# Side-chain requirements of an antibody Fv directed at adenosylcobinamide kinase

The site on adenosylcobinamide kinase posed a mixed chemical problem: a binder had to cover aromatic and aliphatic side chains while accommodating the acidic, basic and amide groups between them. All structures and binding changes described here came from computation, and none was verified experimentally.

Target sequence: MKFVTGGAWQGKKRWVLSAMEGIQSFADGRDSSYEEAESRQAVLAFHEYILRMVQEGREEDEIIGFTAGIIEKNPDVVIIMDEIGYGIVPQDAQERRYREAAGRTGQFLAARAEEVYRVVAGIGQRIK

Starting Fv: VH: EVQLVQSGAEVKKPGSSVKVSCKASGGTFSNYPFSWVRQAPGQGLEWMGVINPSDGGTDYAQKFQGRVTITADESTSTAYMELSSLRSEDTAVYYCARSGSSYDALSLHYWGQGTLVTVSS VL: NFMLTQPHSVSESPGKTVTISCTRSSGSISNLLIQWYQQRPGSAPTTVIYRSSNRPSGVPDRFSGSIDSSSNSASLTISGLKTEDEADYYCQSFDSILDELVFGGGTKLTVL

Backbone model:
Amino acid sequence: MKFVTGGAWQGKKRWVLSAMEGIQSFADGRDSSYEEAESRQAVLAFHEYILRMVQEGREEDEIIGFTAGIIEKNPDVVIIMDEIGYGIVPQDAQERRYREAAGRTGQFLAARAEEVYRVVAGIGQRIK
Amino acid sequence: EVQLVQSGAEVKKPGSSVKVSCKASGGTFSNYPFSWVRQAPGQGLEWMGVINPSDGGTDYAQKFQGRVTITADESTSTAYMELSSLRSEDTAVYYCARSGSSYDALSLHYWGQGTLVTVSS
Amino acid sequence: NFMLTQPHSVSESPGKTVTISCTRSSGSISNLLIQWYQQRPGSAPTTVIYRSSNRPSGVPDRFSGSIDSSSNSASLTISGLKTEDEADYYCQSFDSILDELVFGGGTKLTVL
């Protein structure tokens, strides 16, 4: 699988479409079902799936299990995610839980990925 | 305290352009997405687009694609929205709004006071 | 793409409870995180609910948000209704087909 990360609104989707061939179907963590994430060629805004699961009260191990299940069902999936956990530590407990879950999931994705890219200002750089 | 202060009201002729400013204070400017939302008289809220000031990344609503340009100046902590080829239907109050956190781009937490733009022939 | 449909107006007496609905026209509401904004006449909107059920600091706990999968709708519930709650209320989410934030049409709440 491939992992594409970078800050919010960095042009990650556009970069993936230009740099990677044959990607015609997306799931989007902002409005797609969990089942769609398991069957689409790419998963956009994966951090929003994580946020949704945190809002539902899921444990971090459950979130990692979901993520692992996507990779098992689709080993060629491209997962696109905002960088979460950089900057000022939130005071709100739910936001800290989200930041921790997103950070752990990002580490899991980076460890499993064959290739990792960071996109800045629409320019992707391979870092694994 | 995050505060968003917008530029004053403007009266414009059809076919001209308008540029509205939104100065942020009381928080880190570059780490938070800024959206522009408009409201025509007696109508609802309509999203126009967003910028991430850290890298200038933008996304525009399809309705405004080609007419709207959103920019940011980190040195002055100011976001801008420019709308060109103005028509009478563009008469509205224009709001800037910032997300509540650097990673929650879907929530508009802090709102400017609004800028009335009147387009009259 | 989809629409968020709200009732045009609702009214209720002080001290009572009102619920404002926000119905997703296509796709499941359960996939969305829903924001709610209050706008008093002549004022900018303010956020009363974010991510479907969270209250910003300073918003009274008599404001609550929920999701109902069976009706495919989100709801804003205001208990202990006060005259100062008289405002327009908008729901909002994200449309991944358009890559846009989408607002409901708004609901005028009258407190009689």

Numbering is sequential along each chain, and binder residues carry the prefix VH or VL. In the starting model, VH P33, V50, D59 and A105 surrounded target W9, while CDR-L1 lay against the loop bearing target D31.

## The surroundings of target W9 and Q10

Checked in silico, VH A105V looked about equal to the starting design in predicted binding. The alanine had rested against target W9, whereas the valine met target A8, and VL R51 lost its salt bridge to target E95. The larger side chain appeared to trade contacts without net benefit and was not kept.

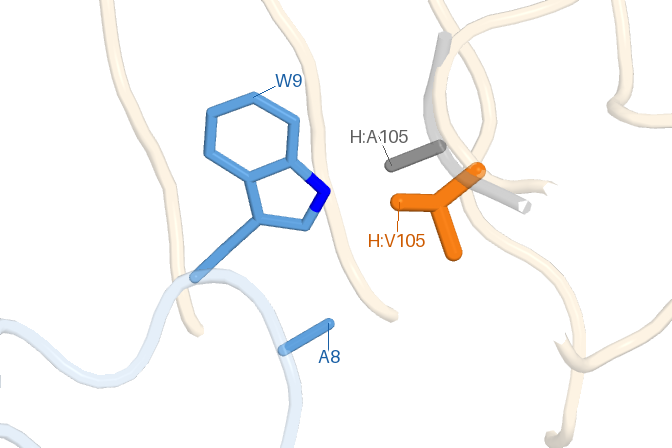
VH A105V near target A8 and W9, with the old side chain in gray, the new one in orange and target residues in blue. The close-ups each come from a single predicted structure, whose polar contacts are dashed; some don't hold up in repeat predictions, and the text doesn't count them.

The VH D55N/S101K mutant was built from the running best and was predicted to be a far weaker binder. VH D55 had hydrogen-bonded to target Q10, and VH S101 had only grazed target E95. The mutant could not be placed reliably, so the effects of removing an acid and adding a base could not be separated.

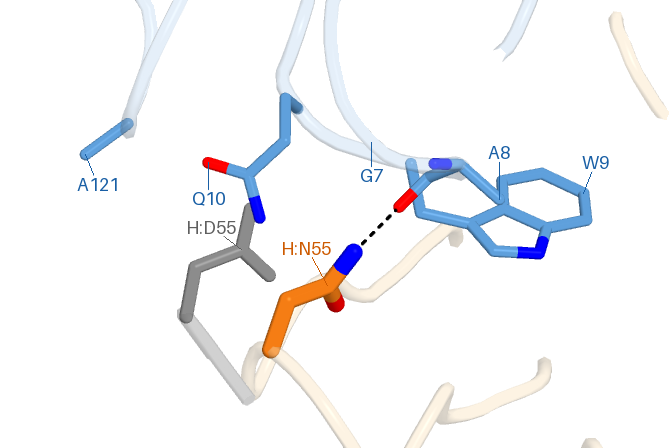
VH D55N beside target A8, W9, Q10 and A121.

Swapped into the running best, VH V50K/VL L32P severely impaired predicted binding. VH V50 had lain against target W9 and VL L32 against target D31, but no dependable complex emerged for the mutant. A buried charge beside the indole or a proline constraint on CDR-L1 could each have been responsible.

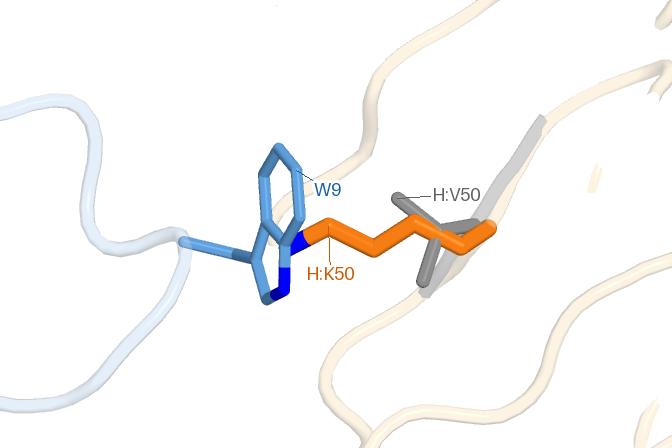
VH V50K beside target W9, with the mutant laid onto the earlier design's pose.

## CDR-L1 and the VH loops

Evaluated computationally, VL L33I looked like a gain in binding and became the running best. The leucine had contacted target L51, whereas the isoleucine lay against target R30. VL R51 gained a salt bridge to target E48. VL N31 now hydrogen-bonded to target R52 through its side chain instead of its backbone, and gave up its bond to the backbone of target D31. Because the two residues are isomers, the benefit probably came from shape, with branching nearer the backbone seating the loop differently.

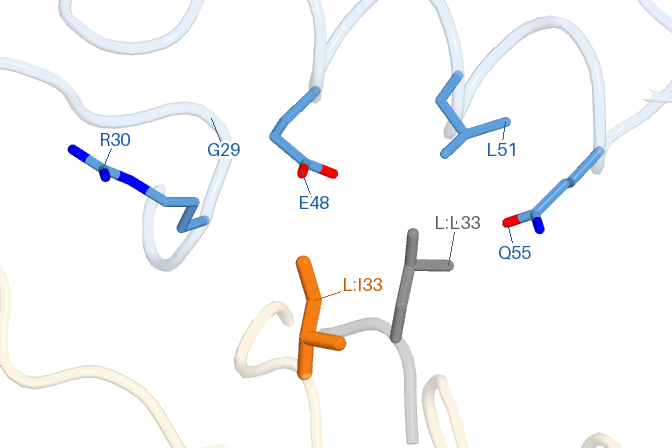
VL L33I among target R30, E48, L51 and Q55.

Built from this new running best, VH D55V/VL N31R was computed to bind far more weakly. The substitutions removed the carboxylate that bonded to target Q10 and the amide that bonded to target R52. An arginine near target R52 might also have been repelled, but the mutant's placement was too uncertain to tell.

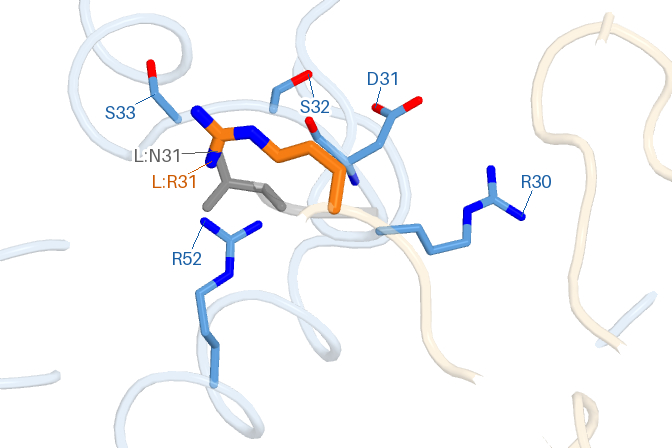
VL N31R near target D31, S32, S33 and R52.

Introduced into the running best, VH A105E left predicted binding essentially unchanged and was not retained. In place of the alanine's contact with target W9, the glutamate touched target A8 and hydrogen-bonded to target H47. It also approached target E48 and D82, so repulsion between acids plausibly cancelled the new bond.

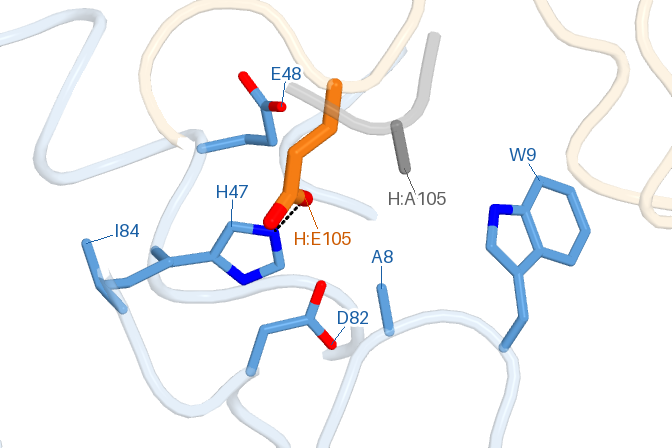
VH A105E with target A8, W9, H47, E48 and D82.

In silico, VL S28Q/L32Y looked like a large loss of binding. VL S28 had been at the fringe of target D31, with VL L32 in direct contact. The mutant had no trustworthy binding geometry. Added bulk beside this target loop was a possible cause, although the pair did not isolate either substitution.

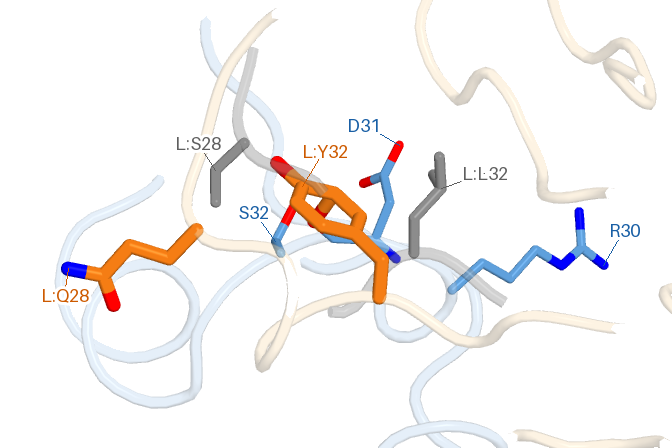
VL L32Y and VL S28Q beside target R30, D31 and S32.

## CDR-H2, CDR-H3 and the contact with target R30

The VH G57T/S102Y mutant, made from the running best, was predicted to be the stronger binder, and both substitutions were carried forward. VH G57 had scarcely reached target W9 and Q10, whereas the threonine sat against target Q10. VH S102 had lacked a steady partner, whereas the tyrosine met target Y86.

Nearby, VH N52 gained contact with target Q10, VH S54 hydrogen-bonded to the same glutamine, and VH D55 bonded to the backbone of target A121. A closer CDR-H2 fit and a new aromatic contact may both have contributed, and neither substitution could be credited alone.

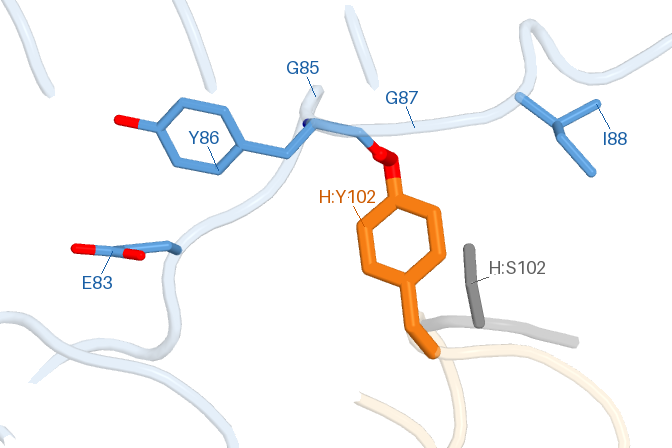
VH S102Y beside target G85, Y86, G87 and I88.

Placed in the updated running best, VL I33V weakened predicted binding. The isoleucine had rested on target R30, but the valine only brushed target R30 and E48. Valine retains the branch near the backbone and is a carbon shorter, which suggested that this position needed reach as well as branching.

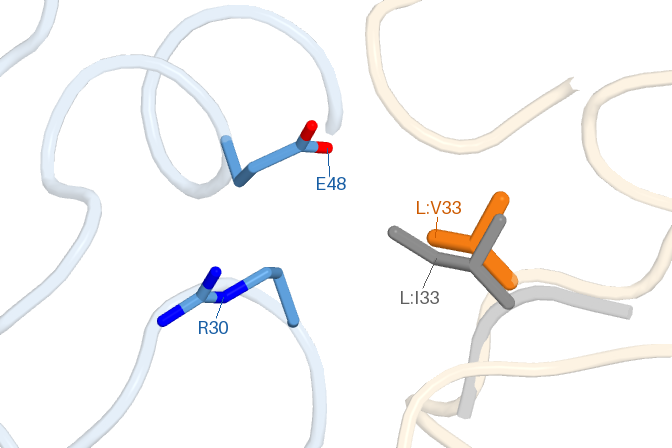
VL I33V near target R30 and E48.

When modelled, VH P53A/A105E looked like a much poorer binder. Neither residue at VH position 53 made steady target contact. VH A105 had only skimmed target A8 and W9, whereas the glutamate contacted target A8 and lay near target E48 and D82, now without the bond to target H47. VH D55 also lost contact with target V120. Uncompensated repulsion or the loss of a loop-shaping proline could have explained the result.

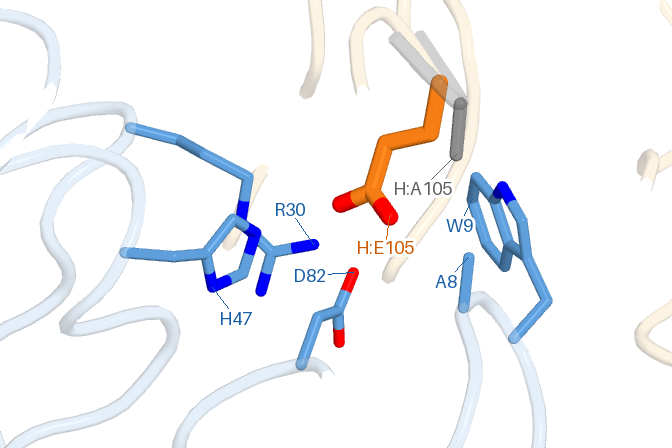
VH A105E among target A8, W9, R30, H47 and D82.

## The target loops bearing D31 and W9

The VL L32W mutant was derived from the running best and was predicted to bind far more weakly. The leucine had fitted against target D31, while the tryptophan made only glancing contact with target R52 and E56. Across the interface, VH N52 and S54 lost their hydrogen bonds to the target A8 backbone and target Q10, respectively. New contacts with target W9 and a salt bridge from VL D99 to target R30 did not compensate. The large ring appeared to have shifted the whole Fv.

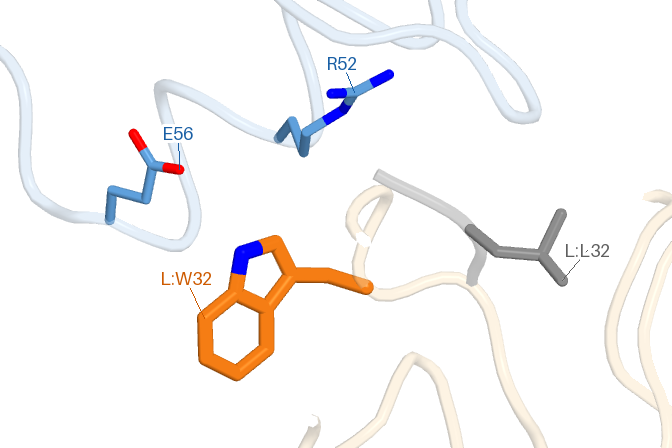
VL L32W near target R52 and E56, with the old binder laid onto the new pose.

Swapped into the running best, VH N52H/VL F94L sharply reduced predicted binding. VH N52 had bonded to the backbone of target A8 and touched target Q10, while VL F94 had spanned target W9 and R30. The mutant complex was unreliable. Histidine may have missed the amide's bonding geometry, or leucine may have covered less surface than the ring.

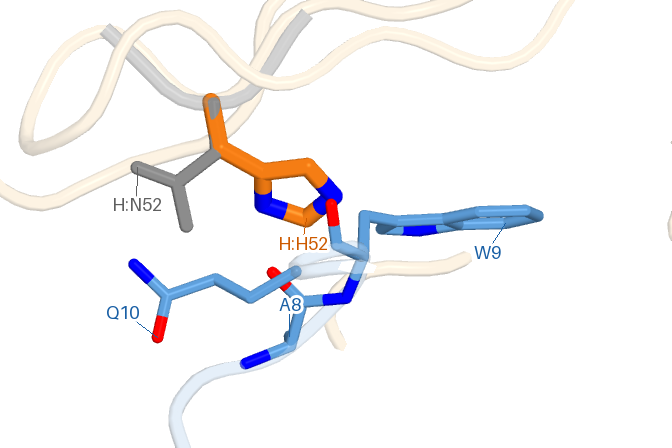
VH N52H with target A8, W9 and Q10, with the mutant superimposed on the earlier design's pose.

Checked by computation, VH S99D/A105E looked like a major setback for binding. VH position 99 had no steady target partner before or after. The glutamate replaced the alanine's faint contacts with proximity to target E48 and D82. VH N52 lost contact with target Q10, and VL R24 lost a salt bridge to target D31. Extra negative charge facing an acidic patch was a plausible cause, although VH A105E alone had been neutral in an earlier background.

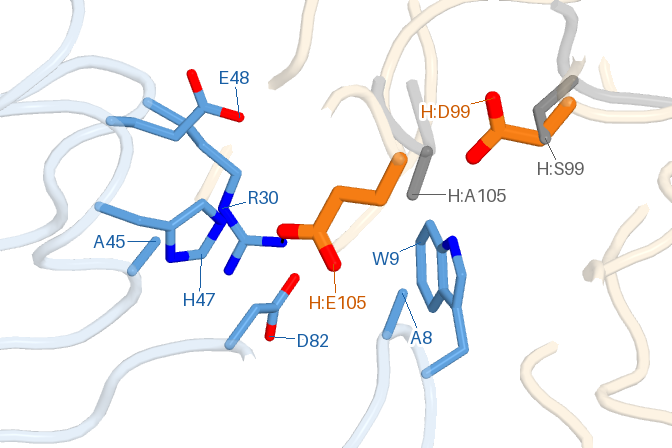
VH A105E and VH S99D with target A8, W9, H47, E48 and D82.

Built from the running best, VH P33A/VL S52N was the weaker binder by prediction. The proline had pressed against target W9, which the alanine hardly reached, although VH N52 gained contact there. VL position 52 engaged the target in neither form. Reduced coverage of the indole was the simplest inference, but neither substitution was tested alone.

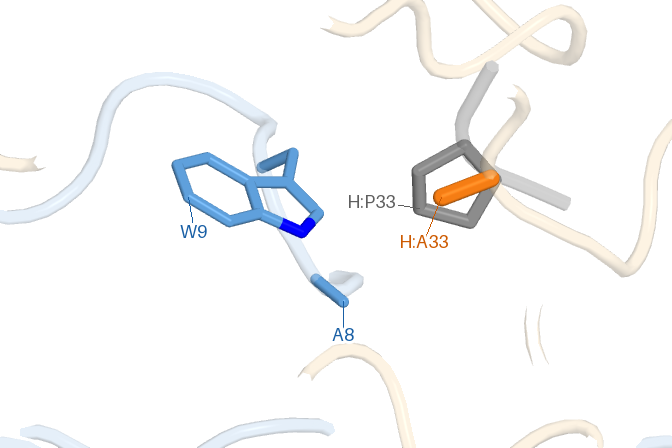
VH P33A beside target A8 and W9.

Introduced into the running best, VL L32F greatly impaired predicted binding. The leucine had contacted target D31, and the mutant yielded no credible arrangement on the target. Together with the tryptophan result, this suggested that hydrophobicity was insufficient here and that an aromatic ring fitted poorly.

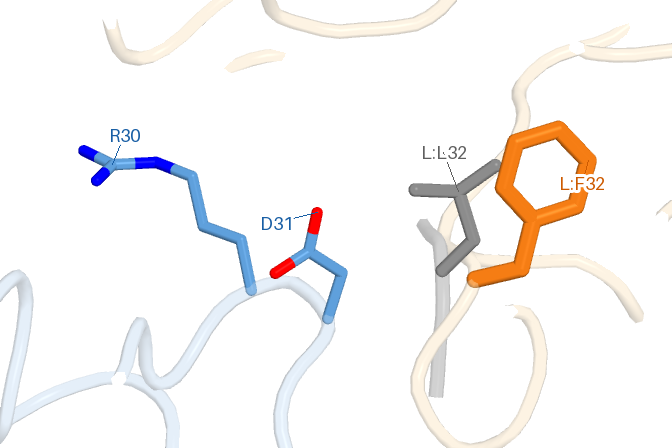
VL L32F next to target R30 and D31.

Assessed in silico, VH D59T/VL N31L looked like a steep drop in binding. VH D59 had touched target W9 and formed a salt bridge with target R14. VL N31 had lain against target D31, S32 and R52, hydrogen-bonding to the arginine. Threonine lacks the charge and leucine the amide for these polar interactions, but the uncertain mutant model could not show which loss mattered.

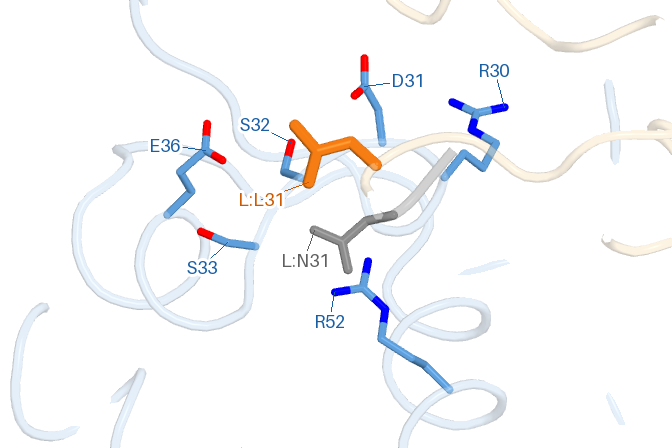
VL N31L near target D31, S32, S33 and R52, with the mutant overlaid on the earlier design's pose.

The VH Y103V/VL L32Q mutant was built from the running best and was expected to bind far more weakly. VH Y103 had lain against target Y98, and VL L32 against target D31. No reliable new contacts could be assigned. Loss of the aromatic pairing, a polar replacement for the leucine, or both could have accounted for the decline.

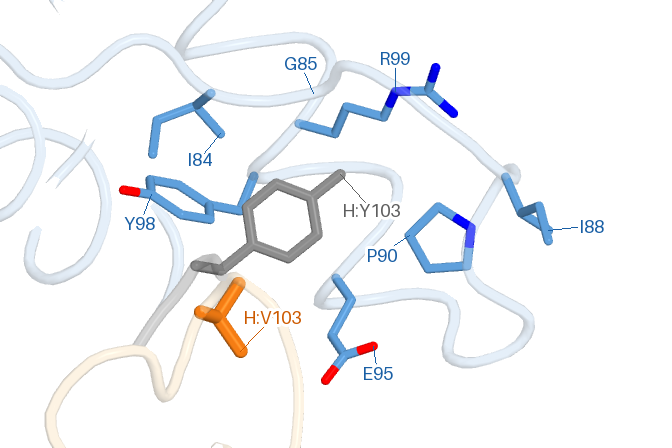
VH Y103V among target I84, I88, E95 and Y98.

## The complete interface

The best design overall combined VH G57T/S102Y with VL L33I. It was predicted to bind far better than the starting Fv, and its interface was modelled with confidence.

Final Fv: VH: EVQLVQSGAEVKKPGSSVKVSCKASGGTFSNYPFSWVRQAPGQGLEWMGVINPSDGTTDYAQKFQGRVTITADESTSTAYMELSSLRSEDTAVYYCARSGSYYDALSLHYWGQGTLVTVSS VL: NFMLTQPHSVSESPGKTVTISCTRSSGSISNLIIQWYQQRPGSAPTTVIYRSSNRPSGVPDRFSGSIDSSSNSASLTISGLKTEDEADYYCQSFDSILDELVFGGGTKLTVL

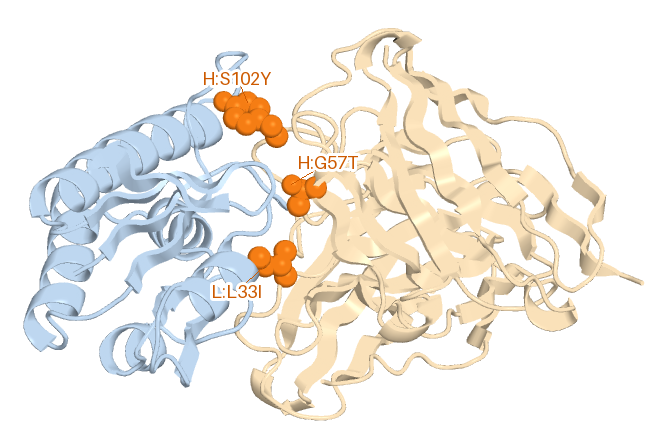
The whole final complex, with the target in pale blue, the binder in pale orange and side chains that differ from the start as orange spheres.

The predictions favored enclosing target W9 with VH P33, V50 and D59 and VL F94, and surrounding target Q10 with the small polar side chains of VH N52, S54, D55 and T57. They also favored a design with tyrosines at VH positions 102 and 103, facing target Y86 and Y98. Complementary charges paired VH D59 with target R14, VL R51 with target E48, VL R24 with target D31 and VL D99 with target K13. These assignments rested on modelled contacts and paired substitutions.

The most direct evidence came from CDR-L1, where single substitutions favored isoleucine over leucine or valine at VL position 33, against target R30, and leucine over aromatic residues at VL position 32, against target D31. Beside them, the best model retained the amide of VL N31 for bonding to target R52. The predictions argued against large rings at VL position 32 and a shorter side chain at VL position 33. More tentatively, they argued against stripping polar groups from CDR-H2, thinning the cover over target W9, or accumulating acids in CDR-H3 near target E48 and D82.